Mutating a nanobody against an Rrf2 family regulator

The target was an Rrf2 family transcriptional regulator from Cytophagales: MISKTCGYAIRAIVLLNEHPGEKLGVVQIAEQLGIPQHFLSKVLKDLAKHQLISSVKGPHGGYFSNQTTPNASLIDIIHVIDGLGVLNKCFLGKDRCSQTNPCPLHNEFEKSRQYLFEVFRNRTISQLNLSDAHNLI

The starting nanobody, and first parent sequence, was: QLQLVESGGGLVQAGGSMRLSCAASGTLDFYITGWHRQAPGKQRELVAKIHNRVTEYDDSVKGRFTISRDNTKNTVYLQMNSLKVEDTAVYYCAAEDVLRDDLSYWGQGTQVTVSS

Structure prediction before any mutation:
């Protein structure tokens, strides 16, 4: 459903939320999470661009949680990393379901897609810890 | 069917401010909502959009315009500051279904005119 990259993003933002007031670099985050550094650079830039976390440049710079971070929901992170179209994928393997080109089960699974959307919208970063976030991948 | 009604447009001097409102006939929970504009002789272009805490702005309006949404009132707002003559356009509210990207709803538009 969601990408591995999105899973890494969720783990990164949860880590930052557990260290309020600390700036962490990409290398530090990658080491603590045990994930590849090349995935994190873009993820962290995208999260910061959309103000779900903050960054500061320079030799003492890094990424850090801000006032939005604990209240960000999983749907916000999915939106930034994967786009919301990932939630509209056809269960039968079509790239997307639509009213003009529906798969055979599109309408039958509509309420399931809405429920999944609501689950992700209602789960915030502050409600997760690193153990929970690790199990998402 | 979701209906969208814009209000708040009008005439304003350059450097001034204006707030647009877009009232929806129902819940916005499953919609990316935003504002587009169309200047005379130009194509309609995205100004800003919002879903939950994620916003996106056209580069020409960043720092000057702020989009917000009140889900309890089913209303989307566009706060426009430091207005320029180039911002003169008809402004349209739009709602895009998150779960069905072929379903979009549009308002009838509100005129914004910025005089020098």

Residues are numbered sequentially along each chain, not by an antibody scheme. All structures, and all gains or losses in binding, were computed rather than measured.

The site was mostly helical. The nanobody's CDR1 lay near target Phe117, Glu118 and Arg121, and CDR2 covered target Asp76, His79 and Val80. CDR3 ran from target Leu84 past Glu110 to a target loop spanning Arg96 to Thr100.

The first variant, D29Y/I32S/R53V/R100N, had much lower predicted affinity. It removed the salt bridges from binder Asp29 and Arg100 to target Arg121 and Glu110, shortened the side chain against target Leu84, and gave up a hydrogen bond to target Asn71. It could not be placed reliably, so its new contacts were unknown.

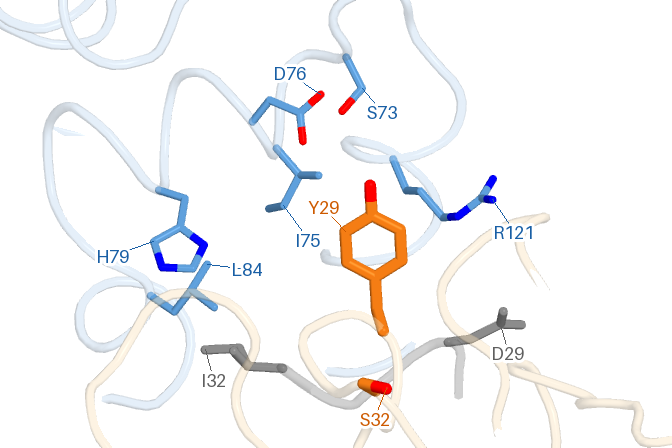
D29Y and I32S near target Leu84 and Arg121, with old side chains gray, new ones orange and target residues blue. Here and below, any dashes link polar atoms that lie close in one sampled model; the text follows the consensus of the predictions, so the two can differ.

F30N/N52R/R100E/D102E underperformed badly in silico, with no dependable pose. In the parent sequence, Phe30 lay against target Phe117, and binder Asn52 hydrogen-bonded to target Ser73 and Asp76. Besides replacing both, the variant reversed the charge facing target Glu110, possibly turning attraction into repulsion.

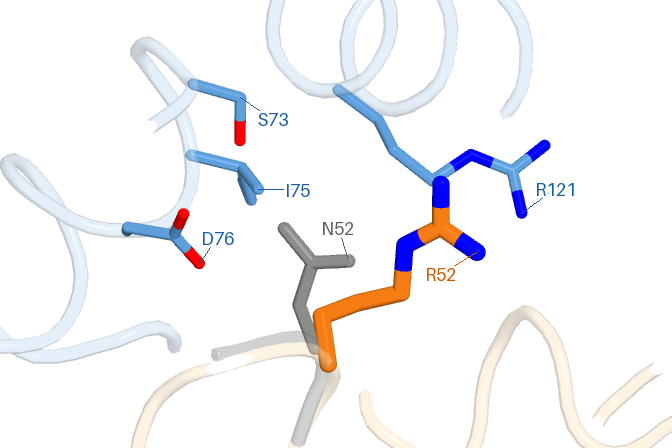
N52R, overlaid on the parent's pose, near target Ser73 and Asp76.

The predicted effect of R53Y/L103V was positive. Binder Tyr53 lost arginine's hydrogen bond to the backbone of target Asn71, but kept its own backbone bond to target Asp76 and extended its packing to target Thr68 and Ala72. Binder Val103 settled against target Gln99, which leucine had only grazed. Closer packing at either position may have helped, and this variant became the parent sequence.

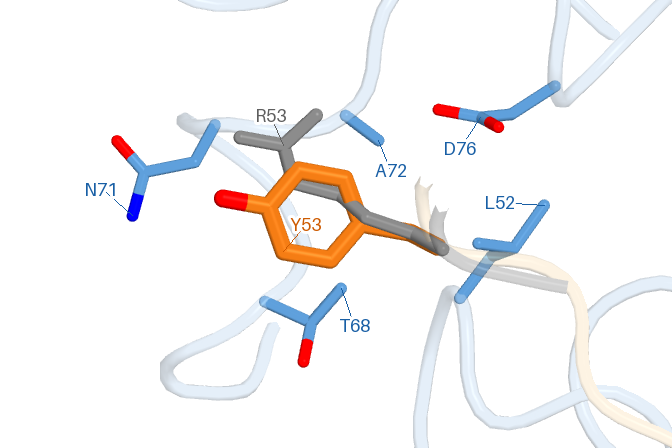
R53Y beside target Thr68, Asn71, Ala72 and Asp76.

D29R/F30K/R100L/V103Y was less likely to bind, by the model. Binder Arg29 put a positive charge beside target Arg121, where there had been a salt bridge. Binder Lys30 still touched target Phe117 but no longer Gln114 or Glu118. The bridge to target Glu110 vanished and packing on target Gln99 faded, so several losses could have contributed.

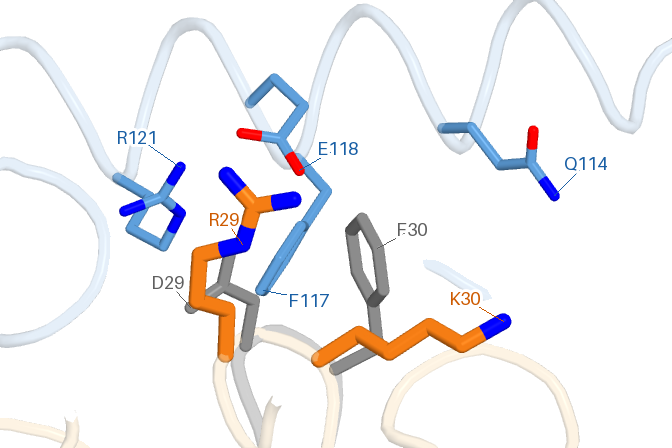
D29R and F30K near target Phe117, Glu118 and Arg121.

With F30L/H51L/V54H/L99H, predicted affinity fell sharply. In the parent, His51 contacted target Ile75, Leu84 and Phe117, while binder Val54 sat among target His50, Asp76, His79 and Val80. A larger, polar histidine may have fitted valine's niche poorly, but with four mutations and no trustworthy structure this remained a guess.

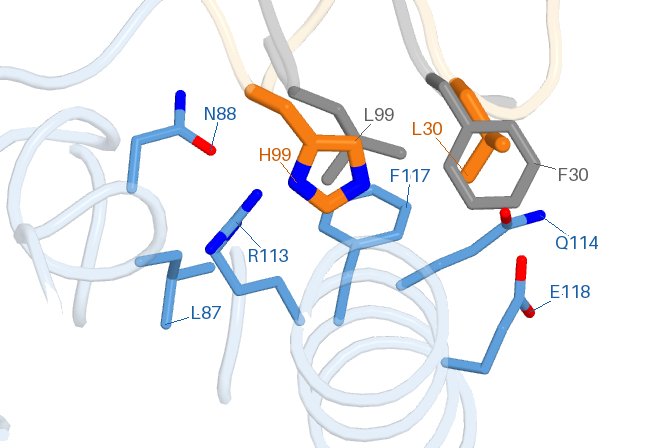
L99H and F30L near target Asn88, Gln114 and Phe117.

F30N/H51E/R100N/D102A had a strongly negative predicted effect, and its position on the target was uncertain. Both binder rings beside target Phe117 were replaced, one by a charged group that would be costly to bury. The side chains that bonded to target Glu110 and Thr100 were also removed.

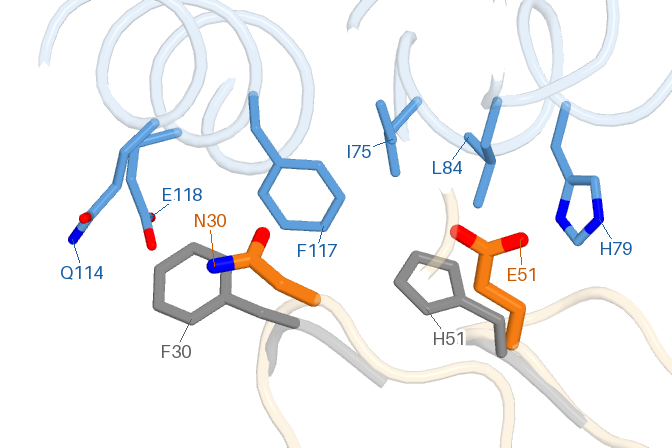
H51E and F30N, superposed on the parent's pose, near target Ile75, Leu84 and Phe117.

I32T/L99T underperformed the parent sequence in silico. Binder Thr32 hardly reached target Leu84, against which isoleucine had packed. Binder Thr99 moved its backbone hydrogen bond from target Asn88 to Arg113 and added packing on target Arg113 and Phe117. Other CDR3 contacts appeared too, so the contacts gave no simple explanation, although thinner hydrophobic cover over target Leu84 may have mattered.

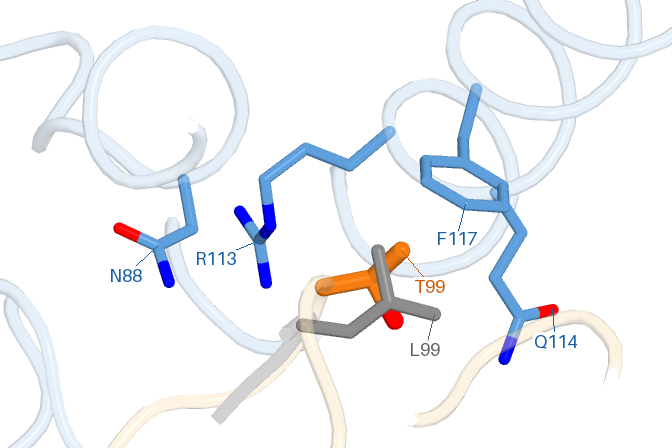
L99T among target Asn88, Arg113, Gln114 and Phe117.

By the model, D29I/V98S was far less likely to bind. No reliable pose emerged. One mutation removed the salt bridge to target Arg121. The other put a small polar serine where binder Val98 had touched both target Leu84 and Phe117, plausibly a poor match for those hydrophobic neighbours.

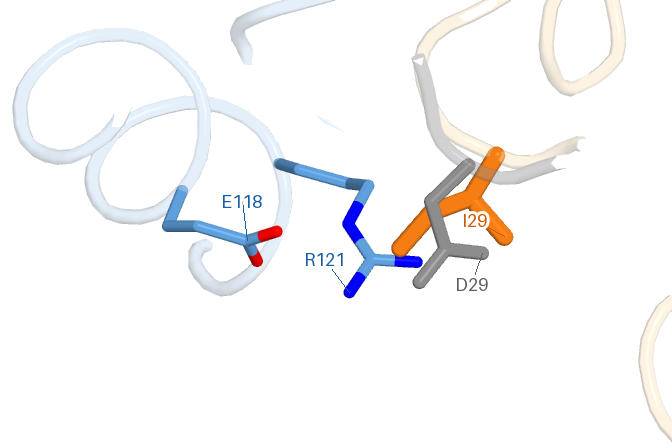
D29I, laid onto the parent's pose, beside target Glu118 and Arg121.

Y53H/E96D left predicted affinity about level. Binder His53 traded packing on target Asn71 and Ala72 for a side-chain hydrogen bond to target Asp76, perhaps an even exchange. Binder position 96 made no lasting contact with either acid in place. The parent sequence was retained.

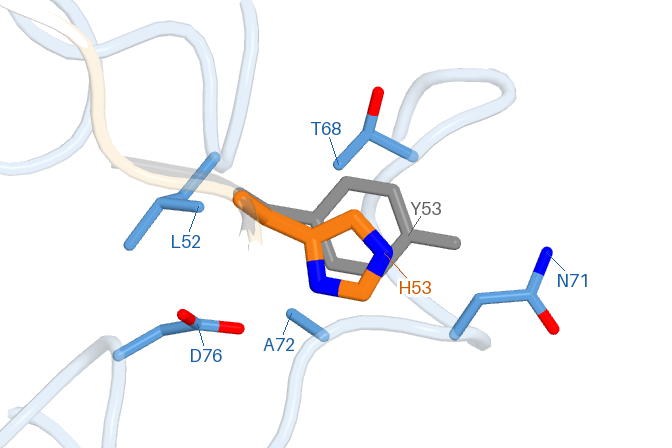
Y53H near target Thr68, Asn71, Ala72 and Asp76.

Predicted affinity was much lower for V54L/R100Q. Binder Leu54 touched target Leu52 instead of His50, and neighbouring binder Tyr53 lost its packing on target Ala72 and Asp76, suggesting that leucine had nudged CDR2. Binder Gln100 could not keep the salt bridge to target Glu110. The two effects could not be separated.

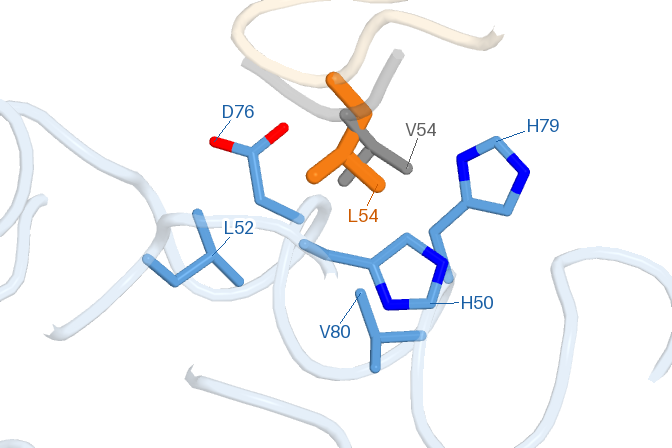
V54L among target His50, Leu52, Asp76, His79 and Val80.

I32H/L99Y/D101I/D102N underperformed by a wide margin in silico and lacked a credible pose. Rings replaced the aliphatic side chains beside target Leu84 and Gln114. CDR3 also lost two acids, including binder Asp101, whose salt bridge to target Arg96 an isoleucine could not reproduce.

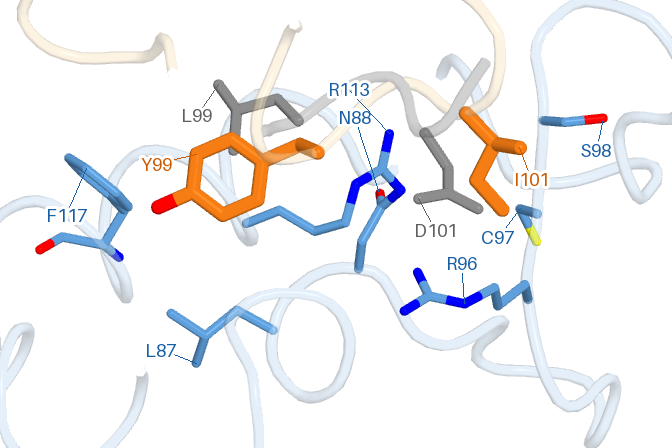
L99Y and D101I, overlaid on the parent's pose, near target Asn88, Arg96 and Arg113.

For I32H/N52H/T55Y/L99N, the predicted effect was strongly negative. Binder Thr55 had only brushed the target, whereas binder Asn52 had bonded to target Ser73 and Asp76, an arrangement that a bulkier histidine might not preserve. The modelled complex was too uncertain to show which mutation mattered.

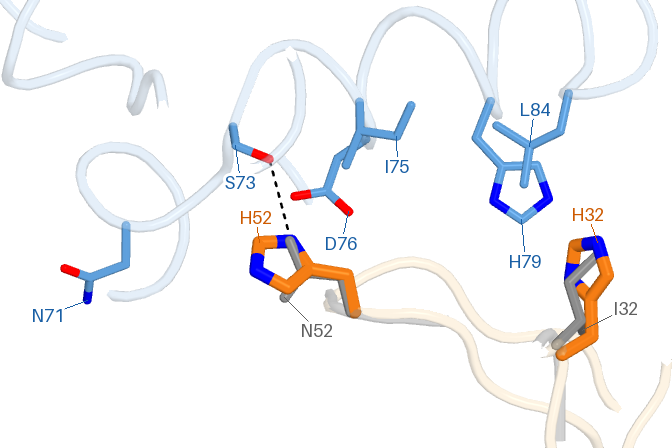
N52H and I32H near target Ser73, Asp76 and Leu84.

F30L/R100S roughly matched the parent sequence in silico and was not carried forward. Binder Leu30 kept contact with target Phe117 but lost target Gln114 and Glu118, and binder Ser100 gave up the bridge to target Glu110. Binder Asp102 gained a hydrogen bond to target Ser98. The bridge thus appeared dispensable here, which cautioned against blaming earlier declines on its loss alone.

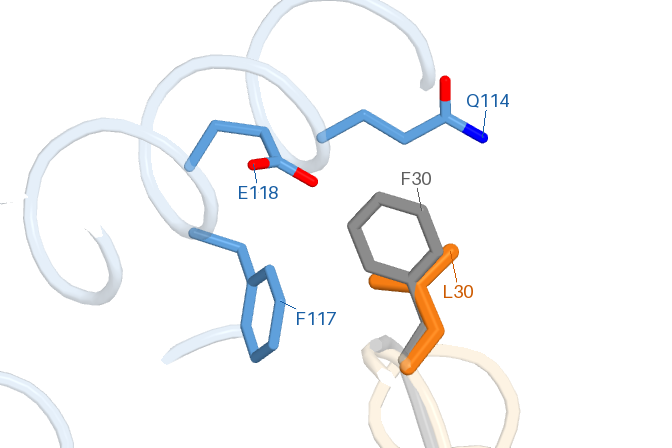
F30L beside target Gln114, Phe117 and Glu118.

The model rated D29L/F30I/H51G/R100T much less likely to bind and could not place it with confidence. Two salt bridges and an aromatic ring were gone. Glycine at binder position 51 also left no side chain against target Ile75, Leu84 and Phe117, which may have opened a gap and loosened CDR2.

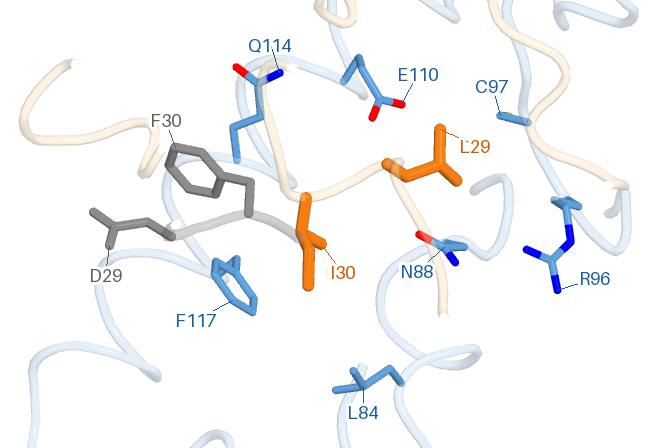
F30I and D29L, with target Leu84, Glu110, Gln114 and Phe117.

F30Y/H51L/Y53H/V54I outperformed the parent sequence in silico and replaced it. Binder Tyr30 preserved phenylalanine's packing and added a hydrogen bond to target Glu118. Binder Leu51 offered a nonpolar surface to target Leu84 and Phe117, touching target His79 instead of Ile75. Binder His53 hydrogen-bonded to target Asp76, and binder Ile54 reached target Leu52 while keeping His50, which leucine had not managed.

Elsewhere, binder Asp101 gained a backbone hydrogen bond with target Cys97, while binder Leu99 lost its bond to target Asn88. Y53H had earlier been part of a neutral variant, hinting that the other mutations contributed, but none was tested alone.

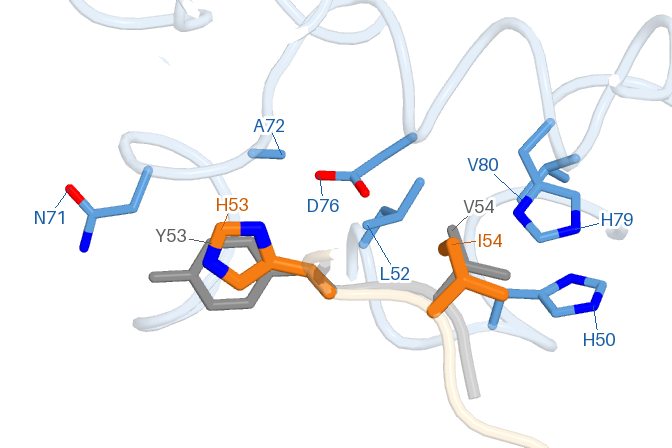
Y53H and V54I near target His50, Leu52, Asn71 and Asp76.

Y30R/V98M/R100K/V103N lowered predicted affinity. Binder Arg30 formed a salt bridge with target Glu110 but lost the bond to target Glu118, while binder Lys100 kept its own bridge. Binder Met98 retained valine's partners, yet binder Leu51 came away from target Phe117, possibly through crowding. Binder Asn103 no longer rested on target Gln99.

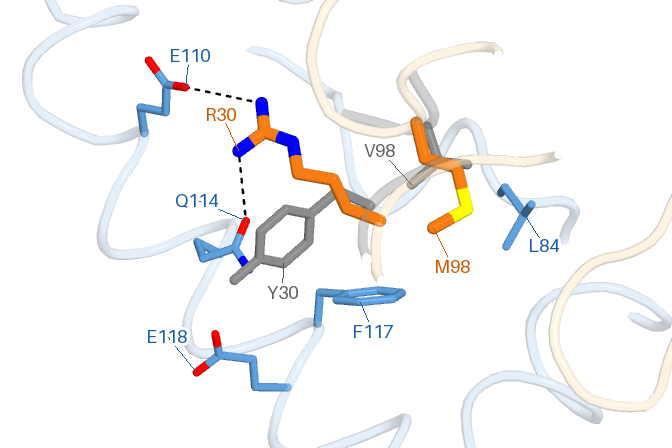
Y30R and V98M near target Leu84, Glu110, Phe117 and Glu118.

The predicted effect of D29L/D101E was roughly neutral, and the parent sequence stayed. Binder Leu29 still lay against target Arg121, losing the salt bridge but also a potential repulsion from target Glu118. Binder Glu101 preserved the bridge to target Arg96. This tolerance of a hydrophobic residue at binder position 29 made V98S the likelier cause of the drop with D29I/V98S.

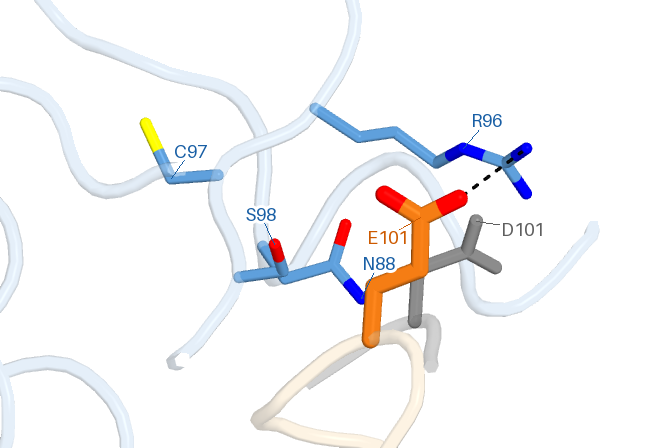
D101E beside target Arg96, Cys97 and Ser98.

The best design carried F30Y/H51L/R53H/V54I/L103V relative to the start, which it far outperformed in silico, with a moderately confident predicted interface. Its sequence was: QLQLVESGGGLVQAGGSMRLSCAASGTLDYYITGWHRQAPGKQRELVAKILNHITEYDDSVKGRFTISRDNTKNTVYLQMNSLKVEDTAVYYCAAEDVLRDDVSYWGQGTQVTVSS

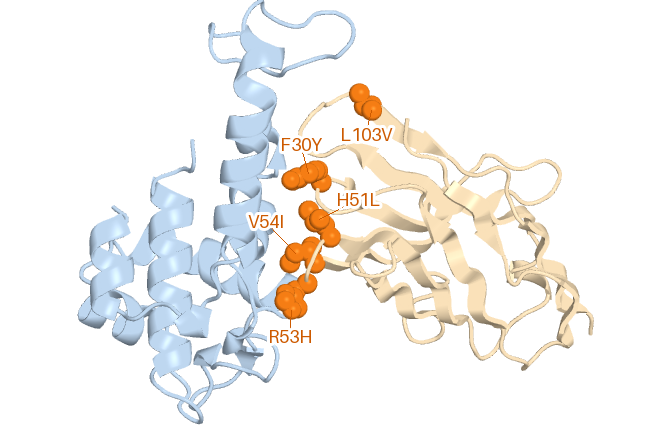
The final complex, with the target pale blue, the binder pale orange and side chains that differ from the start as orange spheres.

Overall, the predictions favored nonpolar cover over target Leu84 and Phe117, supplied by binder Ile32, Leu51 and Val98, together with a ring at position 30, where tyrosine could also bond to target Glu118. Around target Asp76, they favored binder Asn52 for hydrogen bonding, histidine or tyrosine at 53, and a beta-branched valine or isoleucine at 54. Along the target loop, the favored designs had an acid at binder position 101 facing target Arg96, a hydrogen-bonding aspartate at binder position 102 and a compact valine at 103.

The salt bridges from binder positions 29 and 100 appeared negotiable. The changes to avoid, as far as combined mutations could show, were polar residues at binder positions 32, 98 and 99, positive charges at 29 and 30, glycine or glutamate at 51, larger residues at 52, and leucine or histidine at 54.